# Nanobody design against ribosomal protein uS10

The target is small ribosomal subunit protein uS10 from Lachnoclostridium phytofermentans.

Target sequence: MANQVMRITLKAYDHHLIDASAGKIIETVKKTGSKVSGPVPLPTKKEIVTVLRAVHKYKDSREQFEQRTHKRLIDIIAPTQKTVDALSRLEMPAGVYIDIKMKAK

Starting nanobody (numbered sequentially, not by an antibody scheme): EVQLVESGGGVVQPGGSLRLSCAASGFIFSSNNMYWYRQAAGIERELIASIDRDGSPNYVDSVKGRFTISRDNSENTMYLQMNSLRAEDTGLYYCTALIRLPVSPIGNRLKFYWGQGTLVTVSS

Folding the sequences together gives this model.
Amino acid sequence: MANQVMRITLKAYDHHLIDASAGKIIETVKKTGSKVSGPVPLPTKKEIVTVLRAVHKYKDSREQFEQRTHKRLIDIIAPTQKTVDALSRLEMPAGVYIDIKMKAK
Amino acid sequence: EVQLVESGGGVVQPGGSLRLSCAASGFIFSSNNMYWYRQAAGIERELIASIDRDGSPNYVDSVKGRFTISRDNSENTMYLQMNSLRAEDTGLYYCTALIRLPVSPIGNRLKFYWGQGTLVTVSS
Repeated sequence: MANQVMRITLKAYDHHLIDASAGKIIETVKKTGSKVSGPVPLPTKKEIVTVLRAVHKYKDSREQFEQRTHKRLIDIIAPTQKTVDALSRLEMPAGVYIDIKMKAK
Repeated sequence: EVQLVESGGGVVQPGGSLRLSCAASGFIFSSNNMYWYRQAAGIERELIASIDRDGSPNYVDSVKGRFTISRDNSENTMYLQMNSLRAEDTGLYYCTALIRLPVSPIGNRLKFYWGQGTLVTVSS
């Protein structure tokens, strides 16, 4: 038997933003009656960014910044048309990247 | 403004083939996942196939091996090749995209766009 699953992947640099956005999606989906799994935190990607800060050409200063990309996974089981319509009305912050894939499993 | 225009539907005998097209405009096609839904009479729309930005397809079990989704980013067009058609494949076929729309300087809306549909009838 085929199961249809809508898989939503969220990415953001701000964990407060991503968690708030995930909660909003889950609440909206539950109100439409669809079953939801998640949010599942995926491994956070860490990047070290080194910036050279030259105050004088004979002196180097270096500053390291850590960037974290937070990821969350939400699966919506057998989403109804009502669920799709409700998600179409959601407003998401610009700092949250959302990818939606429809999967057969 | 976003437009999705389906074409290629028609009447075909069981075992036959059809190729559906979805012409897209008003957004960056190559940056978006694309979907085919179908709606049989008296039931809700159902996802049948998807293709992500990099061309990776996904299918529901009922169409695996019979349908092939593809995209041509240079023509802003998605396709659905339907082979070995069955009576249960009869329905209205919709092209769908999820688009991030800026609605303010600090926020975006995620909106599913739907075409008007193209009718496929499999009749003996």

All structures and binding effects here are model predictions, and experiments might show something different.

1. N58S/I106D leaves predicted binding about where it is in the starting design. The mutations shorten a polar side chain in the binder's CDR2 and replace a hydrophobic one in CDR3 with an acid. Neither design can be placed reliably on the target, so there are no contacts to compare. The starting design remains the parent, the best design so far and the base for the next variant.

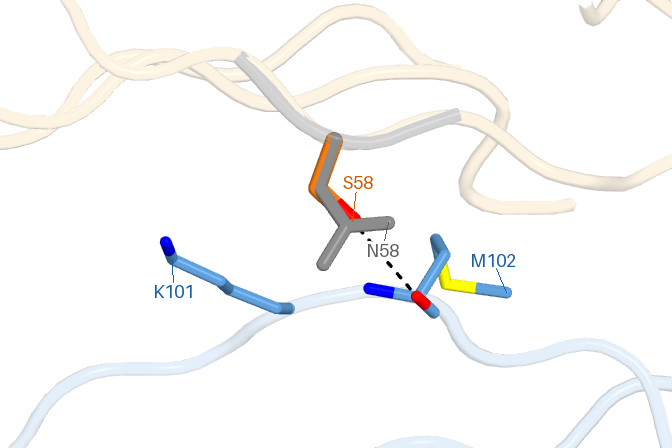
N58S near target Lys101 and Met102, with the old binder laid onto the new pose, the old side chain in gray, the new one in orange and target residues in blue. Each close-up shows one of several predicted models, with close polar atoms joined by dashes; a bond that most other predictions lack is treated as absent in the text.

2. D52K/N108W probably weakens the modelled interaction. It reverses a charge in CDR2 and puts a bulky aromatic ring in place of a small amide in CDR3. The binding geometry is still uncertain, so no contact accounts for the apparent loss, and neither mutation can be singled out. Both are dropped.

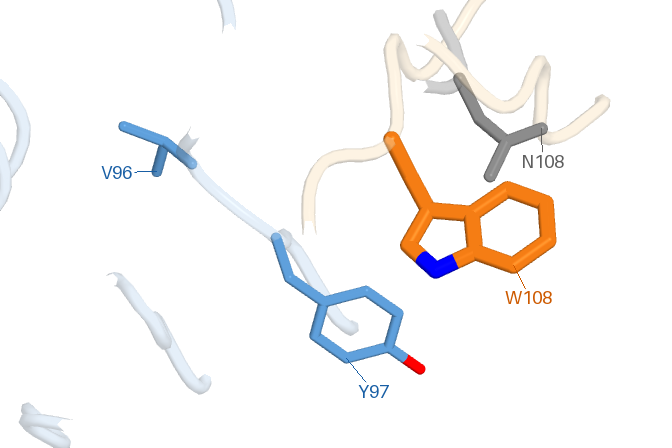
N108W near target Val96 and Tyr97, with the old binder laid onto the new pose.

3. N58S alone makes no appreciable difference to predicted binding. The nanobody still has no well-defined position on the target, and the parent stays. Comparison with variant 1 suggests that I106D has little effect there either.

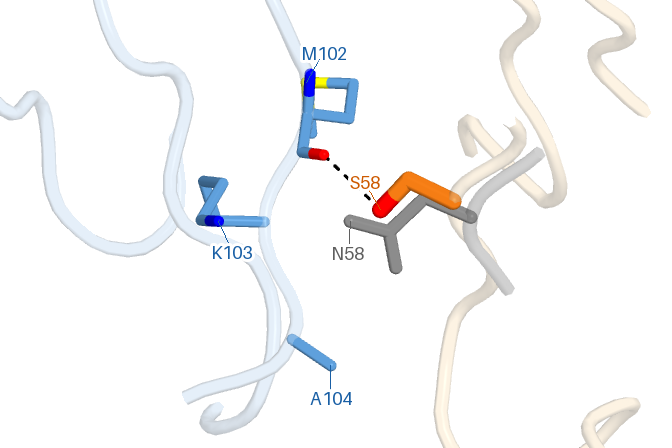
N58S with target Met102, Lys103 and Ala104.

4. G107L is predicted to stabilize the complex. The nanobody now settles into a defined pose, with Leu107 of CDR3 lying against Met92 in a target loop. Glycine has no side chain and leaves the backbone very flexible, whereas leucine restricts it and offers a nonpolar surface that suits methionine. Either effect could underlie the gain. This variant becomes the parent.

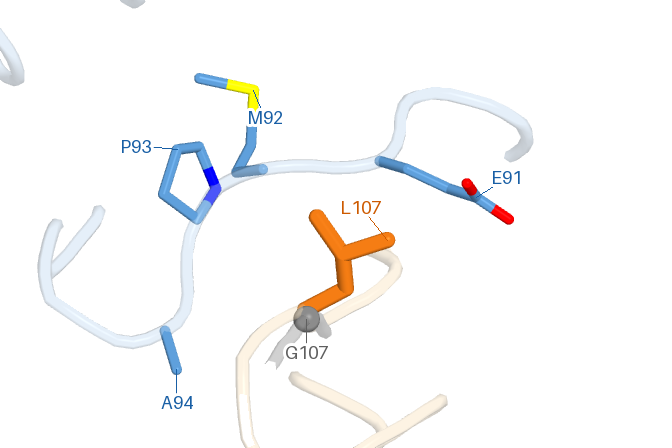
G107L beside target Glu91, Met92, Pro93 and Ala94.

5. With L110I, the modelled interaction is essentially unchanged. In the parent, Leu110 of CDR3 shares a backbone hydrogen bond with target Leu90 and rests against target Ile98. Isoleucine, which branches closer to the backbone, contacts target Ile100 instead. Elsewhere, binder Tyr35 gains a hydrogen bond to the backbone of target Met102, and binder Leu47 and Asn58 meet target Lys103 and Ala104, respectively. Binder Asn33, Glu44 and Arg100 lose hydrogen bonds, so the gains and losses may cancel. The parent is kept.

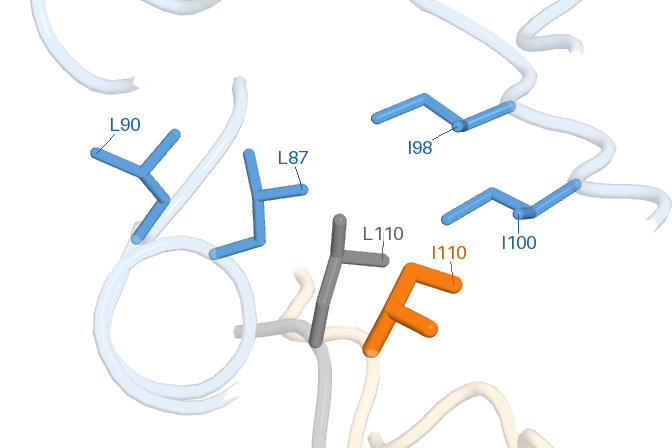
L110I among target Leu87, Leu90, Ile98 and Ile100.

6. D52E/F112I is predicted to weaken binding. In the parent, Asp52 of CDR2 forms a salt bridge with target Lys101, while Phe112 of CDR3 leans on Val84 in a target helix and makes a backbone hydrogen bond to target Ser88. The variant no longer adopts a dependable pose. Although each mutation preserves charge or hydrophobicity, the longer acid or the missing ring may spoil the fit, and their effects cannot be separated. Neither is carried forward.

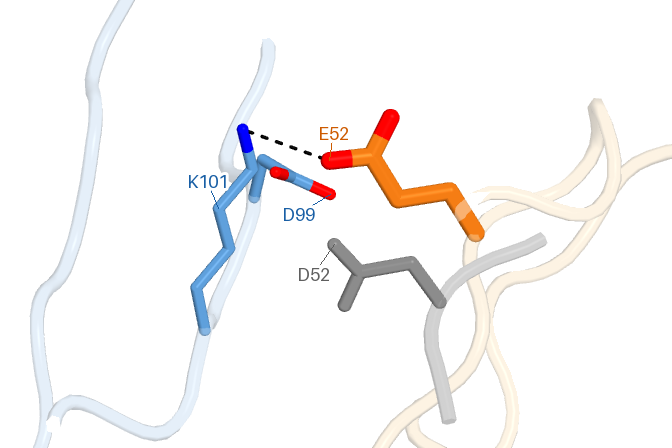
D52E with target Asp99 and Lys101.

7. The modelled interaction gets slightly stronger with I106E/L110I. In CDR3, Glu106 keeps the backbone hydrogen bond that isoleucine makes with target Ala94. Binder Ile110 gives up leucine's bond to target Leu90 but touches both Ile98 and Ile100 on a target strand. Binder Tyr35 and Tyr37 gain hydrogen bonds to the target's Met102 backbone and Gln4, respectively, while binder Asn33, Glu44 and Asp52 lose contacts. Since L110I alone is neutral in the same parent, I106E probably contributes, by itself or together with Ile110, though its unchanged backbone contact does not explain how. Both mutations enter the parent.

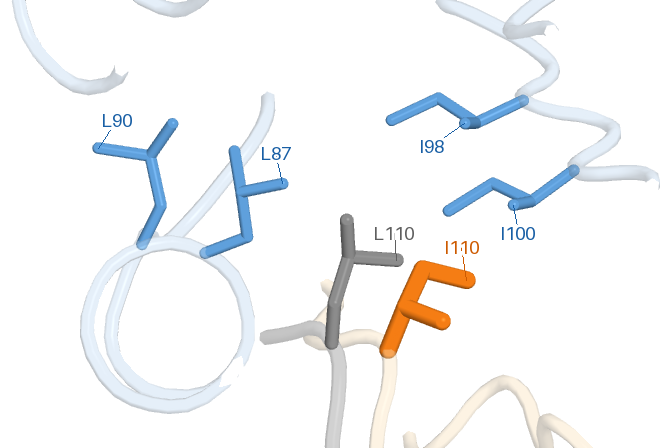
L110I with target Leu87, Leu90, Ile98 and Ile100.

8. N108Q is predicted to strengthen binding. Asn108 of CDR3 holds target Met92 only through a hydrogen bond between their backbones. Glutamine retains that bond, nestles against target Met92 and Ala94, and adds hydrogen bonds to the backbone of target Pro93 and Val96. One extra methylene group plausibly lets the same amide reach backbone groups in this loop that asparagine cannot. The mutation is carried forward.

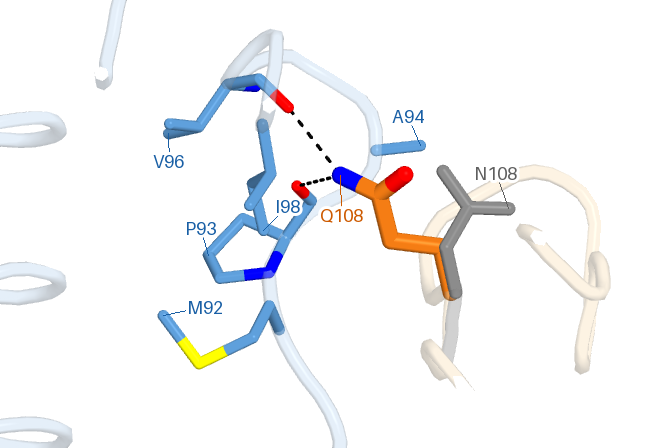
N108Q with target Met92, Pro93, Ala94, Val96 and Ile98.

9. N58D/L98Q makes the modelled interaction stronger. The mutated residues themselves offer little explanation: binder position 58 has no persistent target contact before or after, and Gln98 of CDR3 touches target Ile100 as leucine does. The new contacts arise elsewhere, with binder Asn33 hydrogen bonding to the backbone of target Ile100 and binder Phe112 packing against the same residue. The pair may help the nanobody sit better along this strand, but neither mutation can be credited alone. This is the new parent.

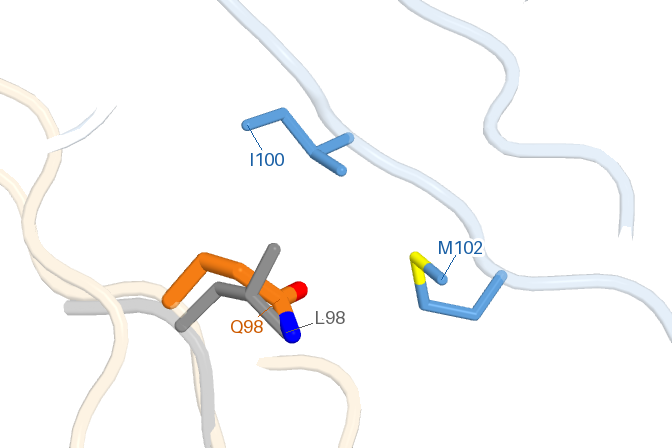
L98Q beside target Ile100 and Met102.

10. R53H/Q98T is predicted to destabilize the complex slightly. Arg53 of CDR2 forms a salt bridge with target Asp99 and a hydrogen bond to target Tyr97, whereas the shorter, mostly neutral histidine makes no lasting contact. Binder Thr98 still touches target Ile100. Binder Arg100 gains contacts with target Tyr97 and Ile98, but binder Val103, Arg109 and Phe112 lose interactions with target Glu91, Arg89 and Ser88, respectively. The missing salt bridge is a plausible cause, although Q98T may share in the loss. The parent is retained.

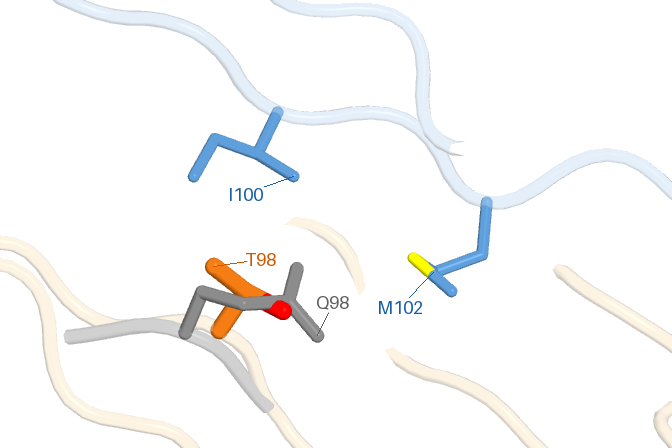
Q98T beside target Ile100 and Met102.

11. The modelled interaction gets weaker with V103L/I110L. In CDR3, Leu103 contacts target Glu91 as valine does, while Leu110 keeps target Ile100 but loses target Ile98. Binder Arg109 also leaves target Arg89, though binder Arg100 and Gln108 gain contacts. Poorer packing against the strand could matter. However, leucine and isoleucine at position 110 perform alike in variant 5, so the larger residue at 103 may equally be responsible. Both mutations are discarded.

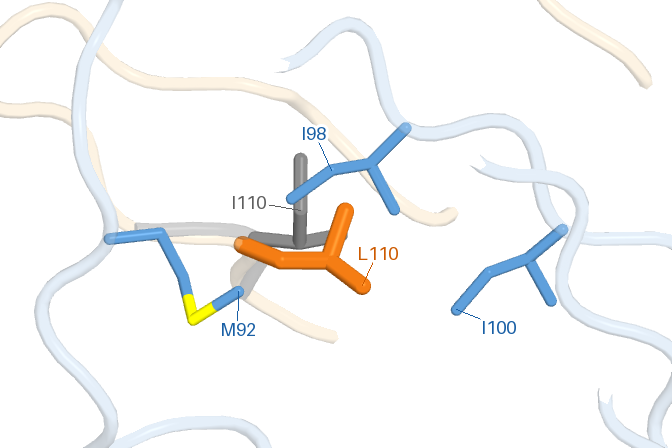
I110L with target Met92, Ile98 and Ile100.

12. N33H/D52F is predicted to strengthen binding slightly. In CDR1, His33 trades asparagine's hydrogen bond to the backbone of target Ile100 for one to target Asp99, and it also lies against target Lys101. In CDR2, Asp52 has no stable contact in this parent, whereas Phe52 meets that same lysine. Lysine has a long hydrocarbon stem below its charge, which may make it a good partner for the two rings. Binder Ser50 and Asp58 also gain hydrogen bonds to the backbone of target Met102 and Ala104, respectively, while binder Leu47 loses touch with that alanine. The mutations are carried forward together, their separate contributions unknown.

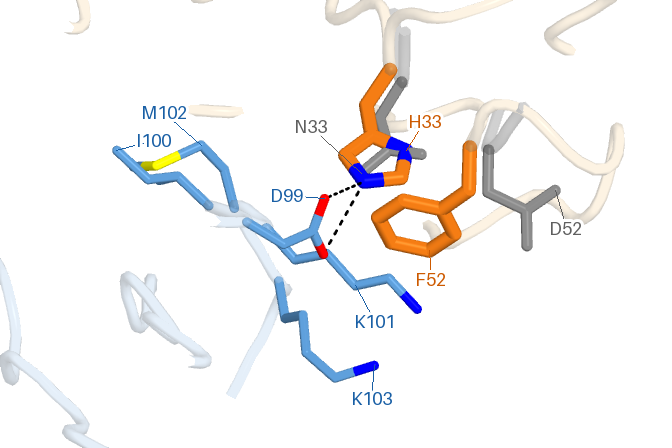
N33H/D52F along the target stretch from Asp99 to Lys103.

13. S50I/D58E has no clear effect on predicted binding. Both CDR2 positions lose their hydrogen bonds to the target backbone. Binder Ile50, which lacks a hydroxyl, only grazes target Met102 to Ala104, while the longer Glu58 forms a salt bridge with target Lys103. Binder Tyr35 loses its bond to the backbone of target Ile100, and several packing contacts shift. The new charge pair may roughly offset the lost bonds. The parent stays.

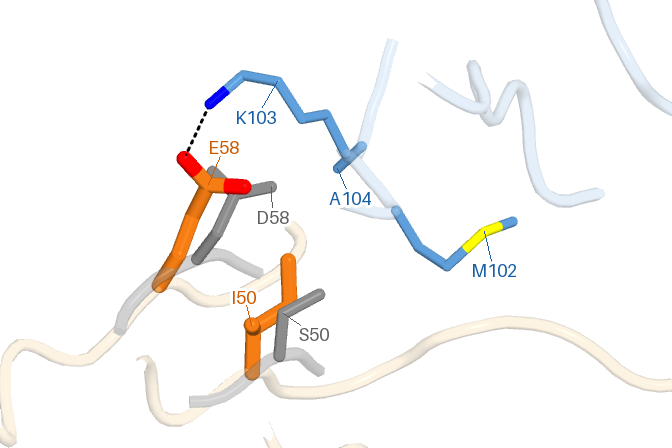
S50I/D58E with target Met102, Lys103 and Ala104.

14. Y59V/F112Y leaves the modelled interaction about as strong as before. Position 59 in CDR2 only brushes target Ala104 with either side chain. Binder Phe112 contacts target Met6, Val84, Ser88 and Ile100, whereas the more polar tyrosine keeps only Val84 and adds target Met102. Binder Gln108 and Arg109 lose some packing, while binder framework residues Tyr37, Glu44 and Arg45 pick up target Met1. The contacts appear to be redistributed without net benefit, and the variant is not adopted.

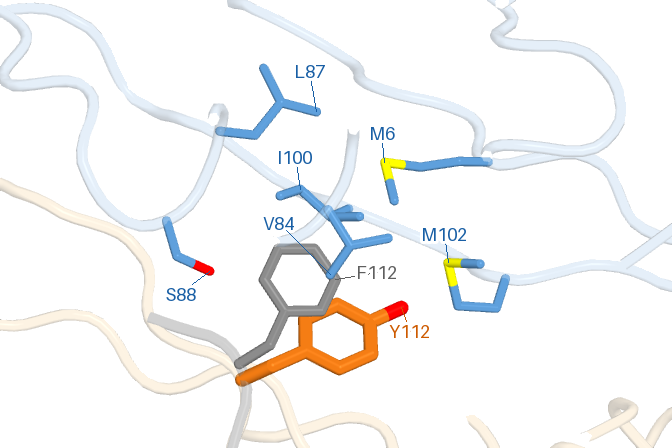
F112Y among target Met6, Val84, Leu87, Ser88, Ile100 and Met102.

The best design overall is variant 12, which carries N33H/D52F/N58D/L98Q/I106E/G107L/N108Q/L110I. It is predicted to bind far more strongly than the starting nanobody, and its interface is modelled with confidence.

Final sequence: EVQLVESGGGVVQPGGSLRLSCAASGFIFSSNHMYWYRQAAGIERELIASIFRDGSPDYVDSVKGRFTISRDNSENTMYLQMNSLRAEDTGLYYCTAQIRLPVSPELQRIKFYWGQGTLVTVSS

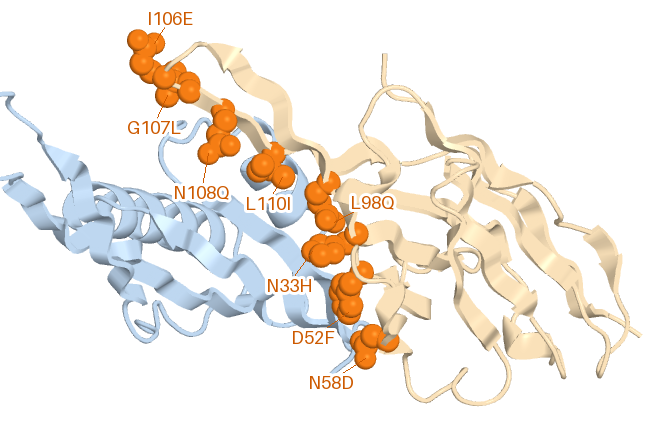
The whole final complex, with the target in pale blue, the binder in pale orange and side chains that differ from the start as orange spheres.

The predictions favor a binder whose CDR3 covers the target's helix and loop from Val84 to Val96 and reaches the adjoining strand. The clearest evidence supports leucine over glycine at binder position 107 and glutamine over asparagine at 108. Gln108 hydrogen bonds to the target loop's backbone, while Leu107 is not among the main final contacts and may act partly by shaping CDR3. Hydrophobic binder residues Ile110 and Phe112 cover target Met6, Val84, Ile98 and Ile100, and tyrosine appears tolerated at 112. Binder Val103, Glu106 and Arg109 complete this side of the interface.

Along the target strand from Asp99 to Ala104, the favored binder has a positive Arg53 for target Asp99 and rings at positions 33 and 52 against target Lys101. Polar side chains at binder positions 35, 50 and 58 bond to the strand's backbone. In the framework, Tyr37 hydrogen bonds to target Gln4, and Leu47 and Val60 add nonpolar contacts. Binder Gln98 is supported only in combination with Asp58.

The predictions argue against D52E/F112I and V103L/I110L, mildly against R53H/Q98T and tentatively against D52K/N108W. Because these are all paired mutations, the lessons for single positions are inferences: avoid removing the ring at binder position 112, enlarging Val103 or giving up the charge of Arg53.